Client: The target is a peptidyl-prolyl cis-trans isomerase from Chitinophagaceae: MSLQKINMFKRILVALLATTLLASCFKKDVCEAVTAKPSDDEIVALKAYVESVNPNAVFDPRGFYYEIVKAGSPNHPGICSDIYANFEGRPSDSEEYFVKTNNNSSAMYHDLSKYIYGWRYALPMIGMGGEMKLYLPPTLGKGNNTTLEPSYVPADKILVYSIKLIRYN

The starting design is a 75-residue minibinder: VLKELDDLLSKYSYNYIFFRGKKGDFIDVLYIFKKRDEDGDYYYEYEFEIKSKDSEDSDKKLKELYPIIAKLLKQ

In silico complex, binder last:
């Protein structure tokens, strides 16, 4: 086979790859569901912790606890919305946060489709100006790690968040 | 200590995000920025790494940065 036939074969392969990449881009508009499910052991440990620290927290059957401090606007973000929030996070076994934003900022952007599972479940429960306390088992602290913050999330810890939803698109 | 940082940055309409590192070297990171671009990528104007023995030492070192931060933000 000549070198020209090899180069023509490469051009066909590149065109086929470009076609498949375009199909993949269309799938990117589909909001994928969260499939992570905390174990019974995680839920038992979470319950024991939350009941000791917040009697106002409510259990969600998806495997987390929350308290809505302020409901915010009537319209809510979706599980794949672009959101802007002020927040702090700490593990349950320490009063020291692993992440904190300022209270008076434009807020930090998150694409919920690519953030930790617990936030994807919880942020749709409040509207603009809403505030919530969120208690996550370790499984719901996982997710698609496409932002800077997830590299600082402690592994295998119950997570405690205070979140102010500033806006969403 | 972050309350004081809140007050300082709000004076100049700046934001921060603070990460407390707990692994190994006790390196905390402070990012200071005005806005994030629409693609979600971080744009930050200043980054400070704070090497410390513990959170108390880190908070002390963070407070020592406030005059430097204030001078930078006046520009």
């Amino acid at each position: 086979m000549s070198l020209q036939k090899i180069n023509m074969f490469k051009r066909i392969l590149v065109a086929l790859l470009a076609t498949t990449l375009l199909a993949s881009c269309f799938k990117k508009d589909v909001c994928e569901a969260v499939t992570a499910k905390p174990s019974d052991d995680e839920i038992v440990a979470l319950k024991a912790y939350v009941e000791s620290v917040n009697p106002n927290a409510v259990f969600d059957p998806r495997g987390f606890y929350y308290e809505i401090v302020k409901a915010g606007s009537p319209n809510h973000p979706g599980i794949c919305s672009d959101i802007y929030a002020n927040f702090e996070g700490r593990p349950s076994d320490s009063e020291e946060y692993f992440v904190k934003t300022n209270n008076n900022s434009s807020a930090m952007y998150h694409d919920l489709s690519k953030y930790i599972y617990g936030w994807r479940y919880a942020l749709p429960m409040i509207g603009m100006g809403g505030e919530m306390k969120l208690y996550l088992p370790p499984t719901l602290g996982k997710g698609n790690n496409t932002t800077l913050e997830p590299s600082y999330v402690p592994a295998d810890k119950i997570l405690v968040y205070s979140i102010k939803l500033i806006r969403y698109n | 200590v972050l309350k004081e940082l809140d007050d300082l940055l709000s004076k100049y309409s700046y934001n921060y995000i603070f990460f407390r590192g707990k692994k190994g070297d006790f390196i905390d990171v402070l990012y200071i920025f005005k806005k994030r671009d629409e693609d979600g990528d971080y744009y930050y104007e200043y980054e400070f790494e704070i090497k410390s023995k513990d959170s108390e030492d880190s908070d002390k070192k963070l407070k020592e940065l406030y005059p430097i931060i204030a001078k930078l933000l006046k520009q």

Where do they meet?

Consultant: The binder's first strand pairs with a target strand, Phe18 and Arg20 making backbone hydrogen bonds to target Lys100 and Phe98. Binder Ile17 lies against target Val99 and Met108, and binder Phe19 against target Val99, Leu148, Glu149 and Tyr152. Every structure and outcome here is computed, and none is measured.

Client: Does S13N/F18I favour or disfavour binding?

Consultant: It favours binding in the predictions. Ile18 keeps the backbone pairing and adds packing against target Tyr97 and Lys100, although binder Tyr42 leaves target Met108. Loop position 13 has no steady contact either way. Isoleucine's branched side chain suits a strand, but neither replacement can be credited alone. This mutant becomes the parent, the best design so far.

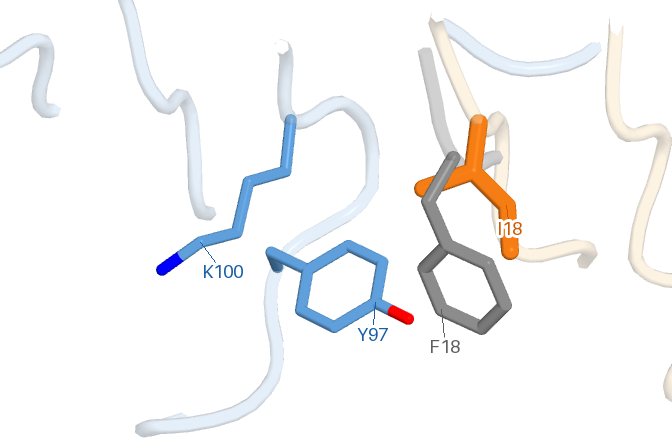
F18I is shown with the old side chain in gray, the new one in orange, and target Tyr97 and Lys100 in blue. Only one of the repeated predictions is pictured each time, with dashes for its possible hydrogen bonds; the text follows the consensus of the predictions, so the two can differ.

Client: If we introduce I18L/F33I/R36E/Y42I, should we expect improvement?

Consultant: No, expect a steep decline, with no reliable placement on the target. Besides changing Ile18, this removes binder Phe33, which rests on target Met108, and binder Tyr42, which meets target Tyr109 and hydrogen-bonds to the Ala107 backbone. Binder Arg36 only grazes target Tyr84. Losing the aromatic rings may matter, but the blame cannot be divided.

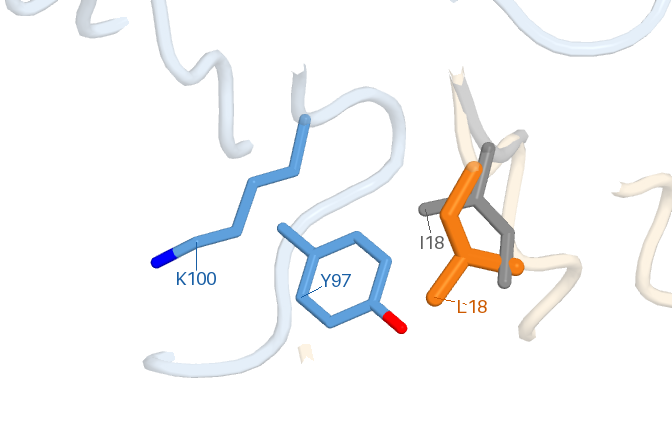
I18L is overlaid on the parent's pose beside target Tyr97 and Lys100.

Client: I'm thinking about K34Q. Is it worth it?

Consultant: Probably, yes: a gain in binding is predicted. Neither lysine nor glutamine at this second-strand position holds a steady target contact, and binder Phe19 loses touch with target Leu148, so the contacts don't explain the gain. Gln34 is carried forward.

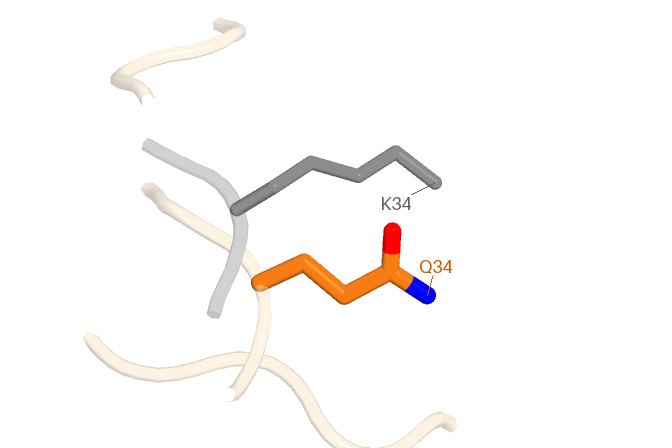
K34Q is shown with no target residue near enough to draw.

Client: Does G21L/E49K undermine what the parent already does well?

Consultant: Yes, severely: the prediction finds no dependable arrangement. Neither Gly21 in the binder's first strand nor Glu49 in its third has a steady target contact in the parent. Added bulk or the reversed charge could disturb the binder's sheet, but that is conjecture.

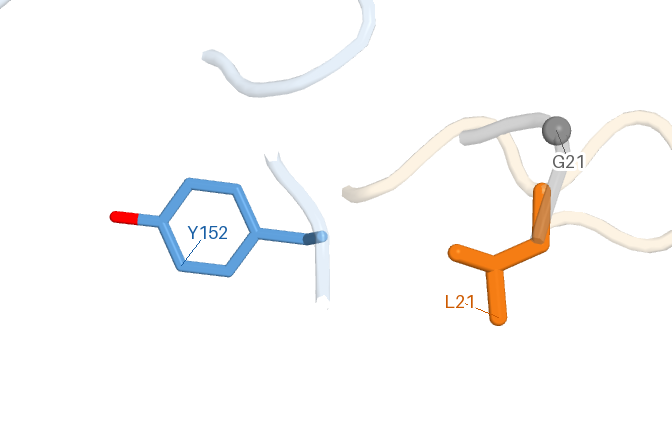
G21L is shown near target Tyr152.

Client: Is binding preserved, improved or reduced following N15P?

Consultant: Reduced, in the predictions. Binder Asn15, in the first strand, hydrogen-bonds to target Asn102 and Ser106, which proline only brushes. The binder shifts, and its Ile18 and Arg20 lose contacts with target Tyr97. Proline cannot donate hydrogen bonds and fits strands poorly, which probably explains the drop.

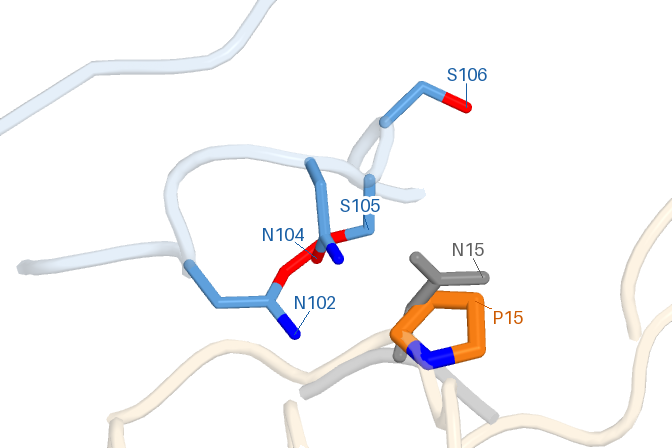
N15P is shown with target Asn102, Asn104, Ser105 and Ser106.

Client: Would F19L/K22V/Y31R/K35E favour or disfavour binding?

Consultant: It strongly disfavours predicted binding, leaving no credible complex. In the parent, binder Phe19, Lys22 and, faintly, Tyr31 all touch target Tyr152, while binder Lys35 meets target Ser106. Changing so much around that tyrosine may be the trouble, though no replacement is isolated.

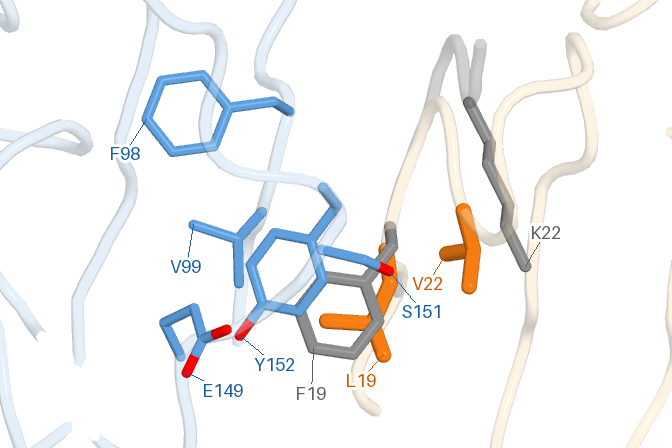
F19L and K22V are shown with target Phe98, Val99, Glu149, Ser151 and Tyr152.

Client: Should we expect the binder to improve with L2I/I27V/R36Y/D41N?

Consultant: Yes, improvement is expected. In the second strand, Arg36 only skims target Tyr84 and Arg167, whereas Tyr36 sits against Tyr84 and hydrogen-bonds to the backbone of target Ala107. Binder Val27 gains a backbone hydrogen bond to target Tyr152. The binder's helical Ile2 keeps leucine's contacts, and its loop Asn41 just reaches target Asn7. As the pose shifts, binder Phe19 and Tyr31 meet target Leu148, and Tyr31 bonds to target Glu149. A neutral ring may suit the neighbourhood of Arg167 better than another positive charge, but credit belongs to the whole set, now the parent.

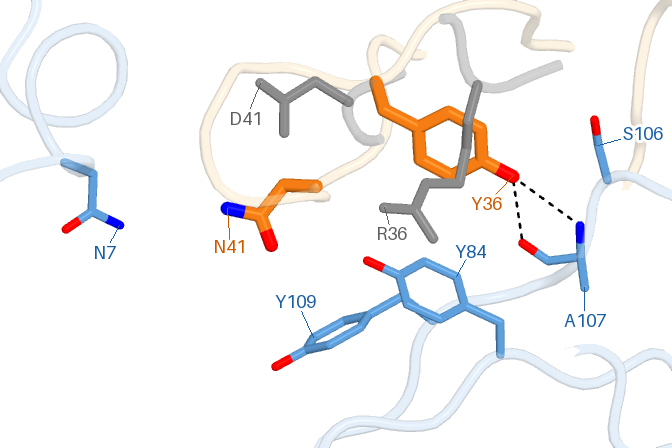
R36Y and D41N, with the old binder overlaid on the new pose, are shown near target Asn7, Tyr84, Ser106, Ala107 and Tyr109.

Client: Is V27M worth making?

Consultant: Probably, yes, as binding is predicted to rise. Met27 has no steady target contact, giving up valine's backbone bond to target Tyr152. The binder resettles, with Asn15 gaining packing on target Asn102 and Ala107 and a bond to the Ala107 backbone, while some contacts with target Tyr97 and Lys100 go. The benefit seems indirect. This is the new parent.

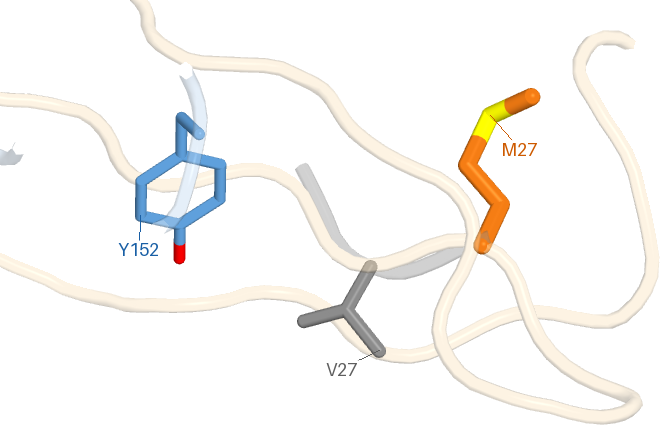
V27M is shown near target Tyr152.

Client: Does Y16Q/F19I/Y36N/Y42V undermine the parent?

Consultant: Yes, badly, and no trustworthy pose is predicted. Each replacement removes a ring from the interface: binder Tyr16 from target Thr101 and Asn102, Phe19 from the patch around target Val99, Tyr36 from target Ser106, and Tyr42 from target Tyr109. Smaller side chains probably cannot cover the same surface.

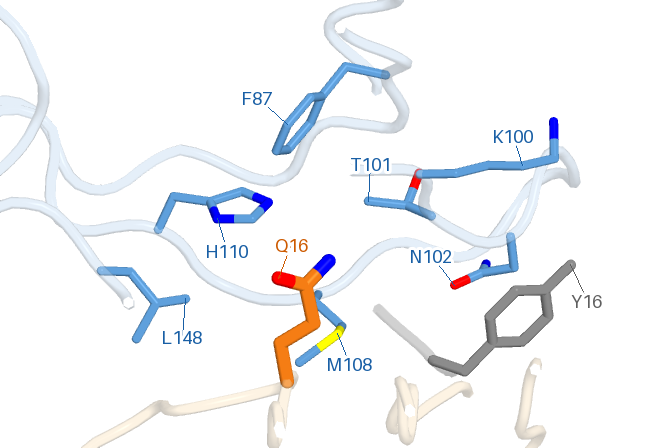
Y16Q is overlaid on the parent's pose among target residues including Lys100, Thr101 and Asn102.

Client: With G21L alone, is binding preserved, improved or reduced?

Consultant: Greatly reduced, by prediction. Binder Gly21 hardly touches target Tyr152, whereas leucine presses against it and the binder moves. Extra contact need not help, and this spot probably lacks room for a large side chain. G21L could therefore account for the earlier G21L/E49K result, although the parent differs.

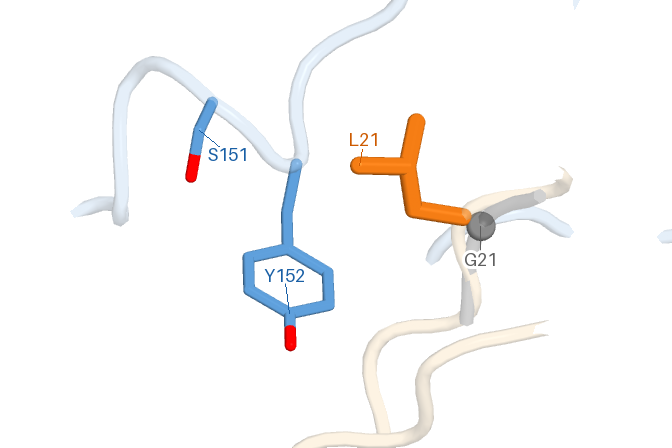
G21L is shown beside target Ser151 and Tyr152.

Client: Comment on whether Y42P favours or disfavours binding.

Consultant: It is predicted to disfavour it. This binder loop trades tyrosine's packing on target Tyr109 for proline's on Met108. The shifted binder regains contacts with target Tyr97 and Lys100, but its Asn15 parts from target Ala107 and Met108. The lost ring or a stiffer loop may be responsible.

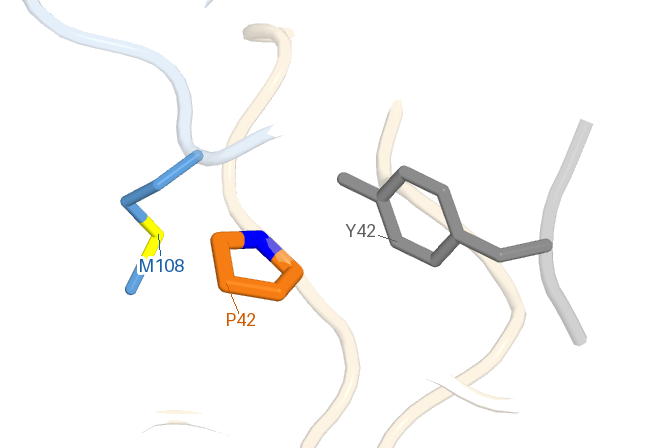
Y42P, with the old binder overlaid on the new pose, is shown beside target Met108.

Client: If we introduce Y16E/I18V/R20K/D28N, should the binder improve?

Consultant: No, expect a large decline, with no convincing docked structure. Binder Tyr16, Ile18 and Arg20 provide the backbone pairing, Arg20 also forms a salt bridge with target Glu96, and binder Asp28 hydrogen-bonds to target Tyr152. The side chains may help hold the paired strands in place, but their separate contributions are unknown.

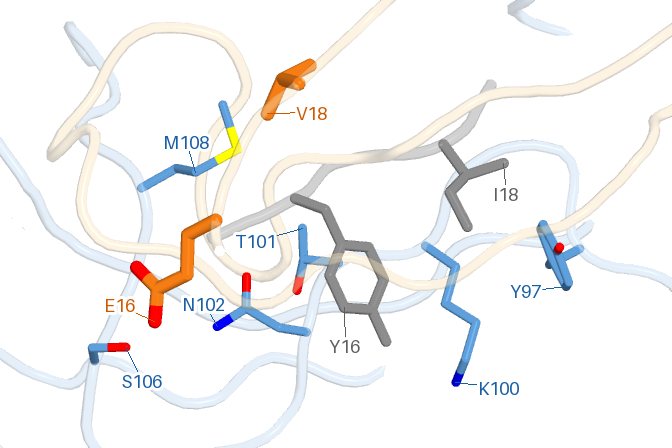
Y16E and I18V are overlaid on the parent's pose near target Tyr97, Lys100, Thr101 and Asn102.

Client: What about K23F? Worth it?

Consultant: Probably not; binding is predicted to fall. Lys23, in the binder's first strand, leans on target Tyr152, while phenylalanine finds no lasting contact. The pose changes, and despite gains elsewhere, binder Asn15 again leaves target Ala107 and Met108. Lysine's flexible chain may reach where a rigid ring cannot.

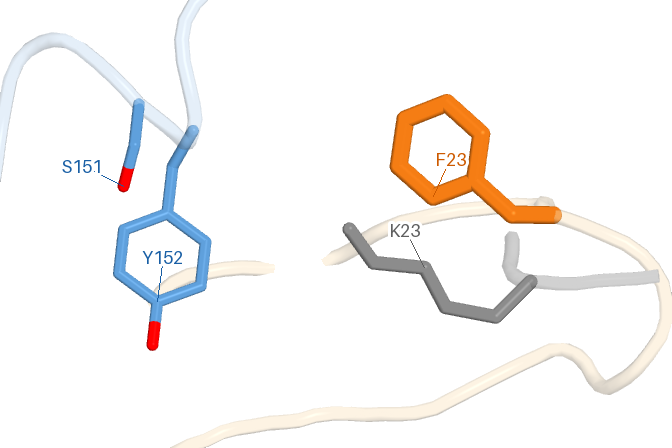
K23F is shown with target Ser151 and Tyr152.

Client: Does N15S/I18Y/F19L/E49F undermine the parent's strengths?

Consultant: Yes, the predicted loss is large. Binder Ser15 contacts only target Ser106, and binder Leu19 misses target Leu148. Tyr18 keeps isoleucine's contacts, and Phe49 has no steady ones. In the shifted pose, binder Ile17 comes away from target Phe87, Val99 and Thr101. That lost packing may outweigh the contacts gained elsewhere, though no single replacement can be blamed.

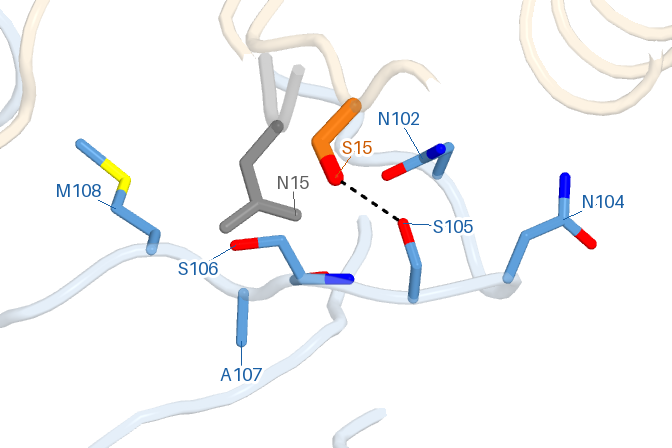
N15S is shown with target Asn102, Ser106, Ala107, Met108 and their loop neighbours.

Client: Is binding preserved, improved or reduced by N15P in the current parent?

Consultant: Sharply reduced, the predictions say. Binder Asn15 now engages target Asn102, Ser106, Ala107 and Met108, and proline retains only packing on Ser106. The binder shifts, its Tyr16 loses backbone pairing with target Asn102, and its Ile17 leaves target Phe87. The penalty may be larger than before because Asn15 now does more.

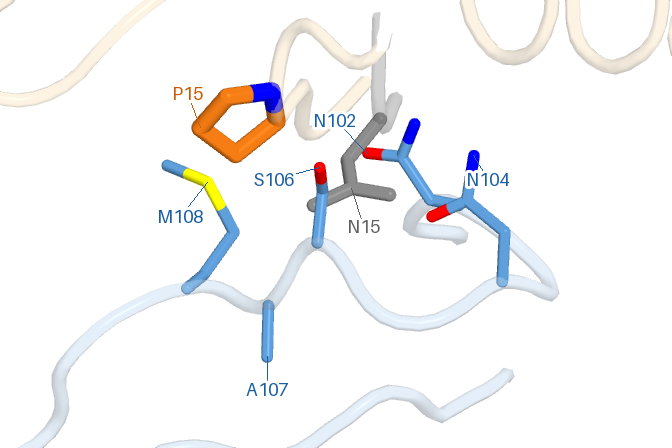
N15P is shown with target Asn102, Asn104, Ser106, Ala107 and Met108.

Client: Which design is best overall?

Consultant: The parent that V27M produces, carrying L2I/S13N/F18I/I27M/K34Q/R36Y/D41N relative to the start. It is predicted to bind far better than the starting design, with a confidently modelled interface: VIKELDDLLSKYNYNYIIFRGKKGDFMDVLYIFQKYDEDGNYYYEYEFEIKSKDSEDSDKKLKELYPIIAKLLKQ

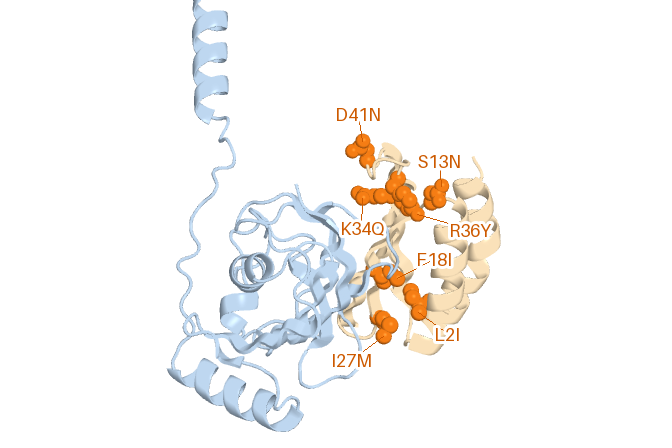
The final complex has the target in pale blue and the binder in pale orange, with side chains that differ from the start as orange spheres.

Client: So what does this target want from a binder?

Consultant: The predictions favour a strand whose positions 16, 18 and 20 pair with the backbone of target Asn102, Lys100 and Phe98. The best design has tyrosine, isoleucine and arginine there, the arginine also reaching target Glu96. Alongside, they favour a hydrogen-bonding asparagine at binder position 15, a hydrophobic Ile17 against target Phe87, Val99 and Met108, and an aromatic Phe19 against target Val99, Leu148 and Tyr152. The case for Ile17 rests on contacts alone, and Phe19 changes only in combined mutants.

Around that core, they favour binder Gly21 and Lys23 near target Tyr152, and binder Tyr42 on target Tyr109. Binder Met27 and Gln34 help for less obvious reasons, although Gln34 does meet target Met108 in the final complex. They disfavour proline at binder positions 15 and 42, leucine's bulk at 21, phenylalanine at 23, and stripping several aromatic rings from the interface at once.